The target was a cupin domain-containing protein from Micrococcales.

Target sequence: MNIEPVLPTTKNPPERFAGDVWLDPIAMPHEEGQTMVVATVRFAPGARTAWHSHEYGQYLRVTQGIGRFGTRDGKIIEVHPGQTLYTPPGEEHWHAAAPGCFMEHIAMLQNGEDPSTLQRARHPRLRPRREGHGSP

Starting nanobody, numbered sequentially along the chain: QVQLVESGGGLVQAGGSLRLSCAASGSIRSAVFLGWYRQAPGKQRELVAAIIVALFTDYADSVKGRFTLSRDNAKNTVYLQMNSLKPEDTAVYYCNVEYLGEYWGQGTQVTVSS

Structure prediction before any mutation:
Amino acid sequence: MNIEPVLPTTKNPPERFAGDVWLDPIAMPHEEGQTMVVATVRFAPGARTAWHSHEYGQYLRVTQGIGRFGTRDGKIIEVHPGQTLYTPPGEEHWHAAAPGCFMEHIAMLQNGEDPSTLQRARHPRLRPRREGHGSP
Amino acid sequence: QVQLVESGGGLVQAGGSLRLSCAASGSIRSAVFLGWYRQAPGKQRELVAAIIVALFTDYADSVKGRFTLSRDNAKNTVYLQMNSLKPEDTAVYYCNVEYLGEYWGQGTQVTVSS
Repeated sequence: MNIEPVLPTTKNPPERFAGDVWLDPIAMPHEEGQTMVVATVRFAPGARTAWHSHEYGQYLRVTQGIGRFGTRDGKIIEVHPGQTLYTPPGEEHWHAAAPGCFMEHIAMLQNGEDPSTLQRARHPRLRPRREGHGSP
Repeated sequence: QVQLVESGGGLVQAGGSLRLSCAASGSIRSAVFLGWYRQAPGKQRELVAAIIVALFTDYADSVKGRFTLSRDNAKNTVYLQMNSLKPEDTAVYYCNVEYLGEYWGQGTQVTVSS
């Protein structure tokens, strides 16, 4: 058994997210047959992802700040530190820091072999969380 | 230490296809970044496509729907399938991998004639 090496923080390309988002790997596959991926994801205030989905679903545990998470049916869920959100396989969603807040969550998922499920990340103009319901 | 060798570049007519390959000398399974950049003469290097922390794949707007990034962990190889090529895709394409360091290939030339 070994202490995992500290890997450098990865910043998302700015043209693919609204605002700044940083990723820190916690667990990555080492050996053939391993699929577990765990990372810390940090959102500056007002930052968000594009729409995306994961082949095997994903667990998202908010550790700091306040998160908002949306699905294509217009549902928006606010998640607080210590709460864990589950996204089913193939469910398109986005992640965001709540207005005026930063947010940090742990993402936990199985690494899929088909990268096409990850290609649904889109530019922020597809962020409808403020329509049809109360706004900040 | 990881060495990266790109292949699959060349001359192609507009509307054609090429598949770029990037063979790594070691496992890419644990890489926190796997991607392709390109640099046209007189321009800054730009990101084309990437797999980021195994969480998602990202594409430049100019290549979405035409280019597909994939990988084969058993062969330690990253691929870029380029379809519907345009003259503005002409550039040197570089493979980039980050895992316990940042590694670059030497580049492969892609030339798209009109």

All structures and effects on binding below were a prediction model's best guesses, and none was measured.

## Round 1

The binder swaps were Val32 to Gly, Leu55 to Val and Asp58 to Arg. On the target, Val32 had touched Leu7 and Pro25, Leu55 had touched Leu109, and Asp58 had formed a salt bridge with Arg16. Predicted binding diminished, so the starting design remained the baseline. No reliable pose emerged, but Arg58 may have repelled target Arg16.

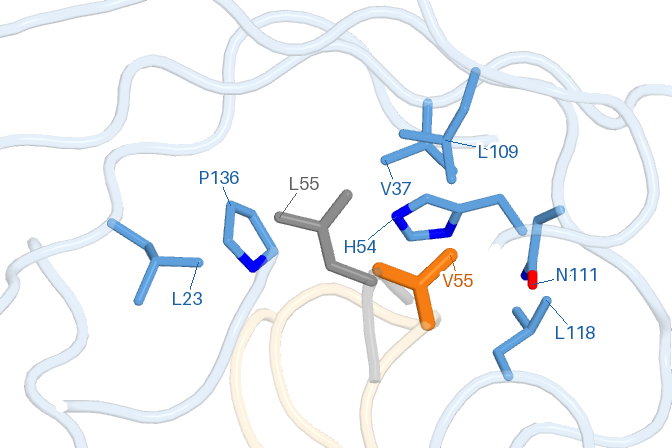
Leu55 to Val near target Val37 and Leu109, with the old side chain gray, the new one orange and target residues blue. Dashes in these pictures mark polar contacts in a single prediction; some don't hold up in repeat predictions, and the text doesn't count them.

## Round 2

Arg29 to Tyr, Leu55 to Asp, Phe56 to Ser and Asp58 to Glu came together. Arg29 had rested on target Pro29, Glu31 and Glu32, and Phe56 on target Phe17 and Leu118. Modelled engagement waned sharply, leaving no dependable pose. Polar side chains at 55 and 56 probably suited their greasy partners poorly.

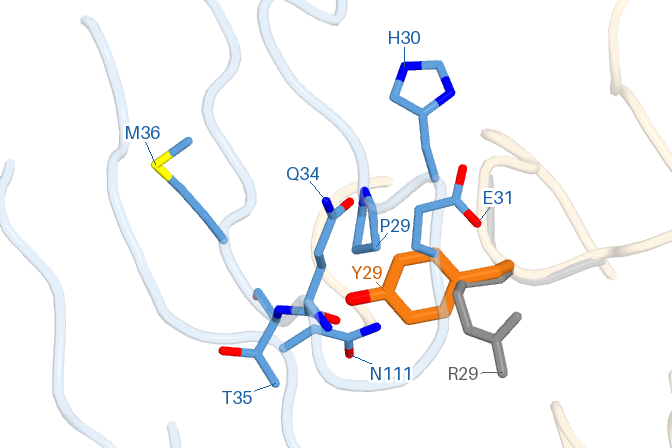
Arg29 to Tyr, overlaid on the baseline pose, near target Pro29 and Glu31.

## Round 3

This round tried Ala31 to Val, Ile52 to Lys, Asp58 to Lys and Leu100 to Ile. Ala31 had grazed target Met28, Ile52 had met target Pro13, and Leu100 target Pro5 and Leu7. In silico, it looked like a large downgrade. The placement was uncertain, though two lysines near target Arg16 could have caused repulsion.

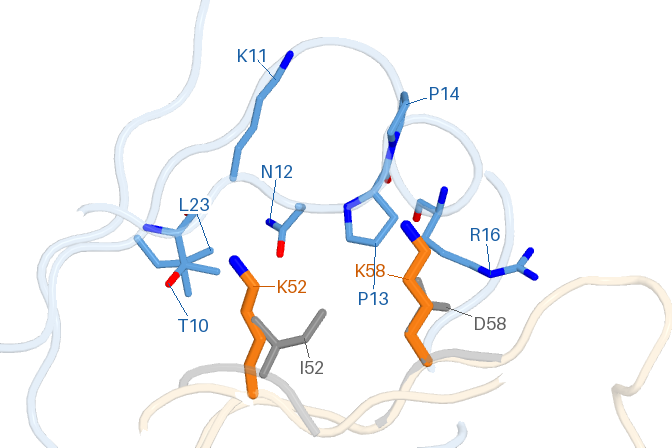
Ile52 to Lys and Asp58 to Lys, overlaid on the baseline pose, near target Pro13 and Arg16.

## Round 4

The swaps were Arg29 to Trp, Ser30 to Ile and Leu55 to Asn. Ser30 had hydrogen-bonded to the backbone of target Pro29. The predicted interface was much less stable, and its geometry unresolved. Isoleucine's side chain cannot make that bond, which may have contributed.

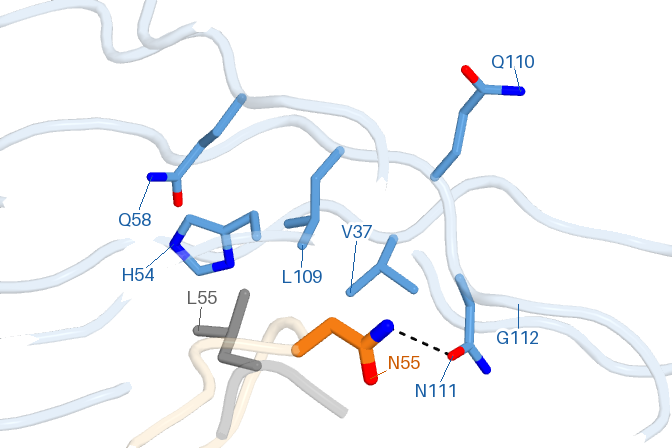
Leu55 to Asn near target Val37 and Leu109.

## Round 5

Arg29 to Phe and Ser30 to His accompanied Phe56 to Tyr and Tyr99 to Ala. Tyr99 had leaned on target Leu7. The model estimated that binding diminished, and offered no trustworthy contacts. Losing Arg29's charge beside the target's glutamates was one possible cost.

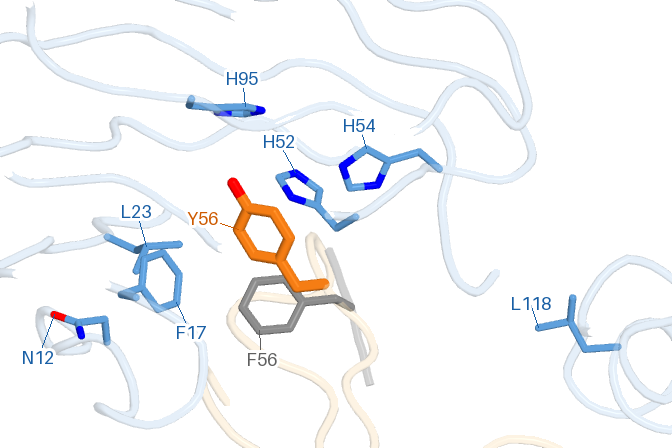
Phe56 to Tyr near target Phe17 and Leu118.

## Round 6

Leu55 to Tyr was paired with Thr57 to Val. Leu55 had touched target Leu109, while Thr57 had only brushed target Pro115 and Leu118. The complex was expected to form about as readily, and the baseline stayed. Tyr55 reached target Leu23, His54, Gln58, Ala107 and Leu109, hydrogen-bonding to target Gln58, and Val57 made backbone hydrogen bonds with target Ser116 and Leu118. Position 55 apparently had room for a ring, though the extra contacts brought no clear gain.

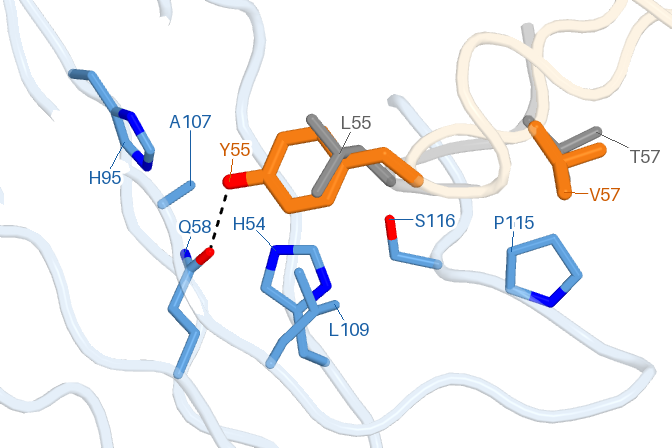
Leu55 to Tyr and Thr57 to Val near target Gln58, Leu109 and Ser116.

## Round 7

Leu55 to Arg, Asp58 to Glu and Leu100 to Tyr changed the partners of target Leu109, Arg16, Pro5 and Leu7. The mutant's predicted binding was greatly diminished, without a settled pose. A charge against hydrophobic target Leu109 was a likely liability.

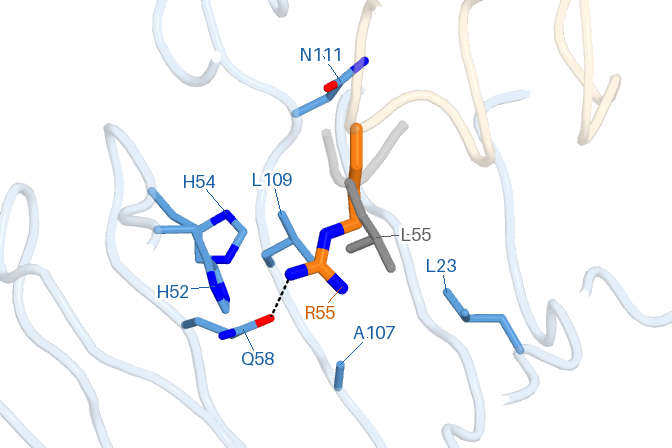
Leu55 to Arg near target Leu23 and Leu109.

## Round 8

Arg29 to His and Leu55 to Thr altered the residues lying against the target's Pro29 loop and Leu109. Computed engagement waned. With no firm placement to inspect, a lost charge and reduced hydrophobic bulk both remained possible causes.

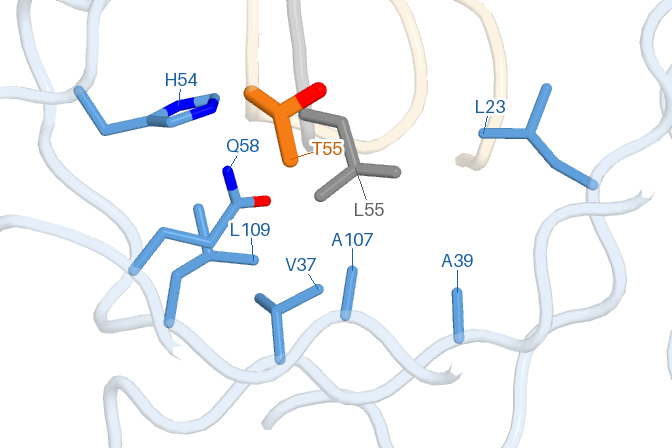
Leu55 to Thr near target Val37 and Leu109.

## Round 9

The swaps were Arg29 to Lys, Val32 to Leu, Asp58 to Leu and Tyr99 to Asn. Val32 and Tyr99 had shared target Leu7. The variant looked like a downgrade in silico and could not be placed reliably. Leu58 offered target Arg16 no polar partner, which perhaps mattered.

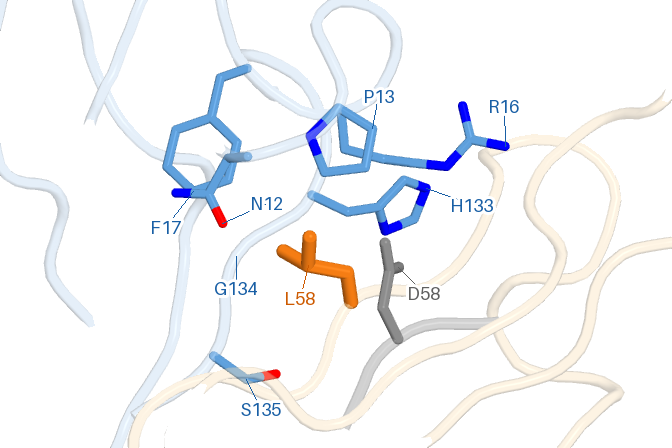
Asp58 to Leu near target Pro13 and Arg16.

## Round 10

Ser30 to Asp and Phe56 to Ile replaced the hydrogen-bond partner of target Pro29 and the ring against target Phe17. The modelled interface was far less stable, with no convincing pose. Asp30 may have been repelled by the target's acidic loop, and Ile56 may have packed less well than a ring.

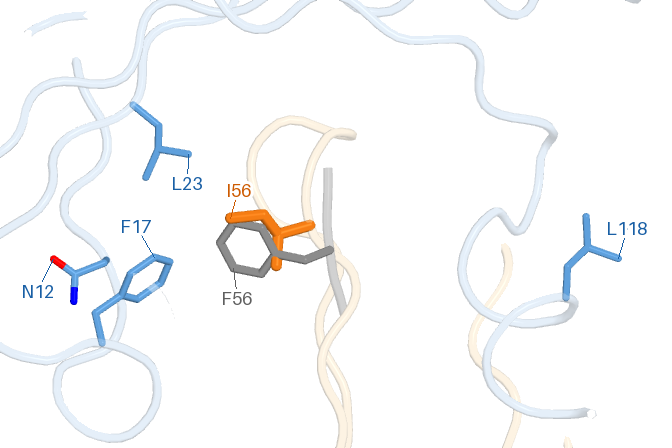
Phe56 to Ile near target Phe17 and Leu23.

## Round 11

This round combined Arg29 to Trp, Val53 to Leu and Asp58 to Trp. Val53 had sat against target Thr10, Leu23 and Pro25. The model estimated weaker binding and left the pose in doubt. Bulky rings plausibly fitted badly where charged side chains had faced opposite charges.

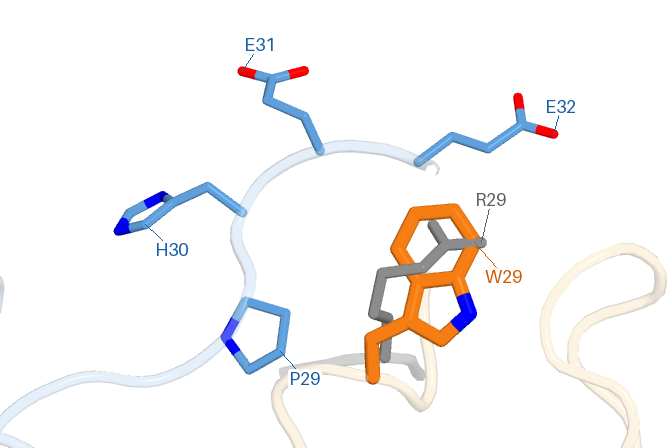
Arg29 to Trp near target Pro29, Glu31 and Glu32.

## Round 12

Val53 to Leu, Ala54 to Tyr, Leu55 to Ile and Asp58 to Asn all fell in CDR2. Ala54 had touched target Val37. The complex was predicted to form more readily, and this variant became the baseline.

Leu53 traded target Thr10 for Met28, and Tyr54 spread across target Met28, Pro29, Val37 and Asn111. Ile55 met target Val37 and Leu109, while Asn58 lay against target Pro13 and Arg16. Broader hydrophobic coverage probably outweighed the lost salt bridge, although no swap was isolated.

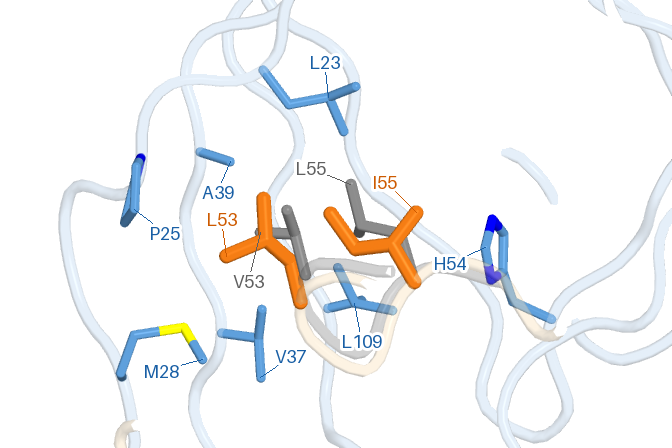
Leu55 to Ile and Val53 to Leu near target Met28, Val37 and Leu109.

## Round 13

The swaps were Tyr54 to Gly, Ile55 to Val, Glu98 to Leu and Leu100 to Arg. Glu98 had contacted target Pro8, and Leu100 target Pro5 and Leu7. Predicted binding fell steeply, and no credible pose remained. Stripping away Tyr54's ring and putting a charge by target Leu7 were plausible causes.

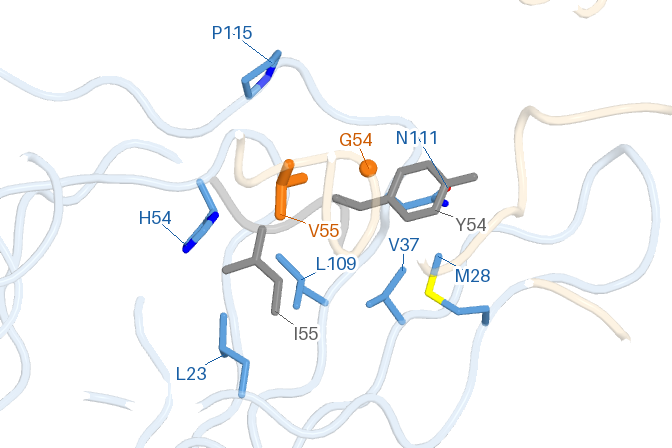
Ile55 to Val and Tyr54 to Gly near target Met28, Val37 and Leu109.

## Round 14

Phe33 to Asn came with Phe56 to Trp and Leu100 to Pro. Phe33 had lacked a consistent partner, and Phe56 in this baseline had touched target Phe17, Leu23 and His52. Modelled engagement intensified, and all three swaps were carried forward.

The pose shifted. Asn33 hydrogen-bonded to target Thr10, Trp56 covered target Arg16, Phe17 and Leu23, and Pro100 retained target Pro5 and Leu7. Binder Arg29 gained target His30, while binder Ser30 lost its hydrogen bond. The new bond and wider ring may together have outweighed that loss.

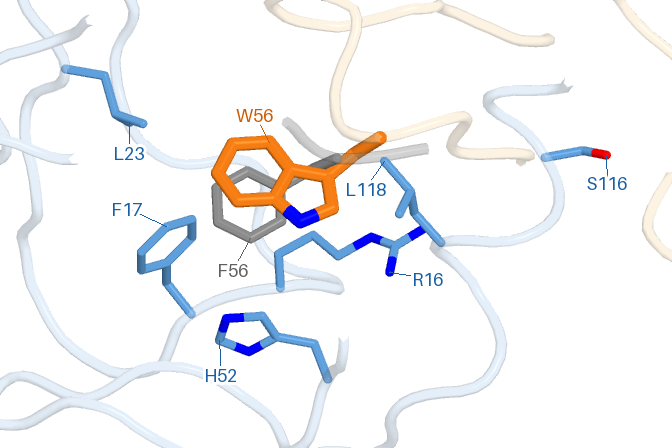
Phe56 to Trp near target Arg16, Phe17 and Leu23.

## Round 15

The swaps were Ser30 to His and Tyr99 to Leu. Ser30 had by then only skimmed target Met28 and Pro29, and Tyr99 target Pro8. In silico, the pair looked like an upgrade, and it entered the baseline.

Binder His30 hydrogen-bonded to target Glu4 and His30 and to the backbone of target Met28 and Pro29, and also touched target Leu7. Leu99 stayed peripheral, so the histidine was the likelier contributor. It had also appeared in round 5's losing variant, suggesting that any benefit depended on its surroundings.

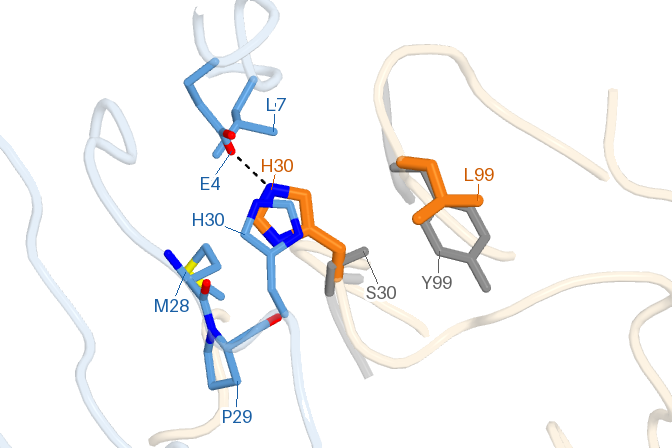
Ser30 to His and Tyr99 to Leu, with target Glu4, Met28 and His30.

## Round 16

This round tried Leu53 to Tyr, Asn58 to Leu and Glu98 to Gly. Leu53 had nestled among target Leu23, Pro25 and Met28, Asn58 had hydrogen-bonded to target Arg16, and Glu98 had grazed target Pro8. The computed interface was much less stable.

Tyr53 added contact with target Ala39 and a bond to target Ala27's backbone, but Leu58 could only pack against target Arg16. The binder moved, separating Arg29 from target Glu31 and Glu32 and breaking its His30's bond to target Glu4. These polar losses probably outweighed the gains.

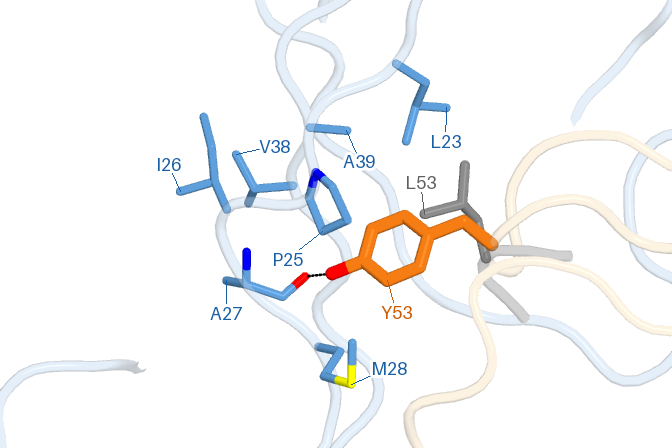
Leu53 to Tyr near target Pro25, Ala27 and Ala39.

## Round 17

Ala31 to Thr and Leu99 to Arg changed residues in faint contact with target Met28 and Pro8, respectively. The model estimated that binding diminished. Both replacements stayed marginal and Glu98 settled on target Pro8, but binder His30 lost target Leu7 and its bonds to the target's backbone. The harm therefore seemed indirect.

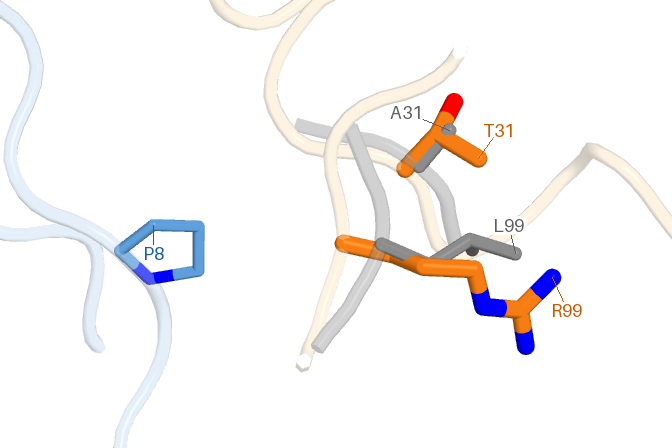
Ala31 to Thr and Leu99 to Arg, with target Pro8.

## Round 18

The swaps were Asn33 to Gly, Tyr54 to Arg and Pro100 to Gly. Asn33 had bonded to target Thr10, Tyr54 had covered target Met28, Pro29 and Asn111, and Pro100 target Pro5 and Leu7. The complex was expected to form far less readily. No pose was dependable, but the glycines likely removed contacts and loosened the loops.

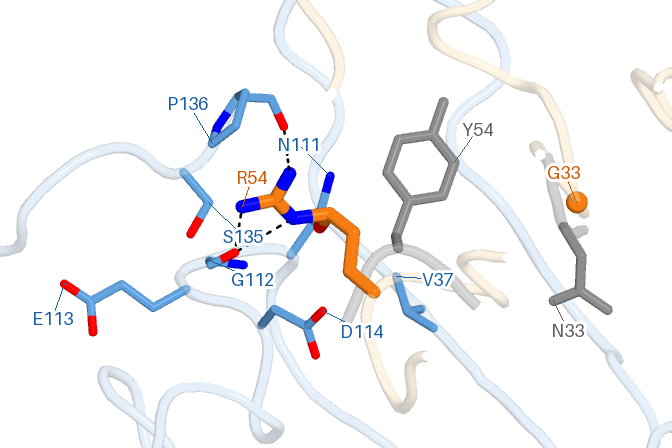
Tyr54 to Arg and Asn33 to Gly, with target Val37 and Asn111.

## What the predictions favored

The round 15 design was the best overall, combining the swaps of rounds 12, 14 and 15. It was predicted to bind far better than the start, with a confidently modelled interface.

Final sequence: QVQLVESGGGLVQAGGSLRLSCAASGSIRHAVNLGWYRQAPGKQRELVAAIILYIWTNYADSVKGRFTLSRDNAKNTVYLQMNSLKPEDTAVYYCNVELPGEYWGQGTQVTVSS

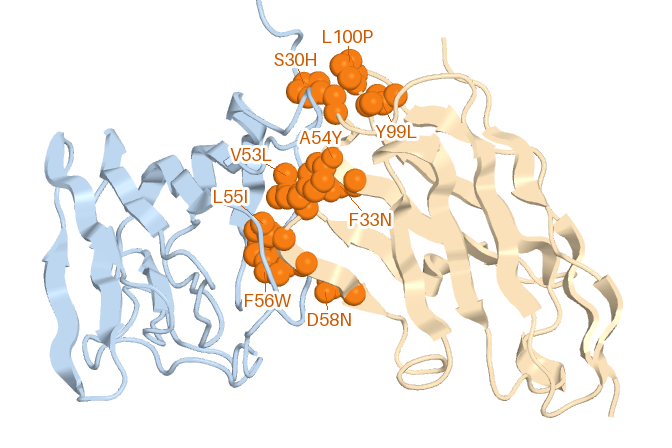
The final complex, with the target pale blue, the binder pale orange and changed side chains as orange spheres.

The predictions favored a hydrophobic CDR2: Ile52 on target Pro13, Leu53 and Tyr54 around target Met28, and Trp56 against target Phe17 and Leu23. Binder Val32 and Pro100 covered target Leu7. Position 55 accepted Leu, Ile or Tyr, although it was not a main contact in the final model.

Around that core, they favored matched polar partners: binder Arg29 beside target Glu31 and Glu32, binder His30 bonding to target Glu4 and nearby backbone, Asn33 to target Thr10, and Asn58 to target Arg16, where a salt bridge was dispensable.

Because swaps always came in groups, individual blame stayed tentative. The predictions argued against small or charged residues at 55, loss of the rings at 54 or 56, positive or greasy side chains at 58, and changes that disturbed binder Arg29 or His30.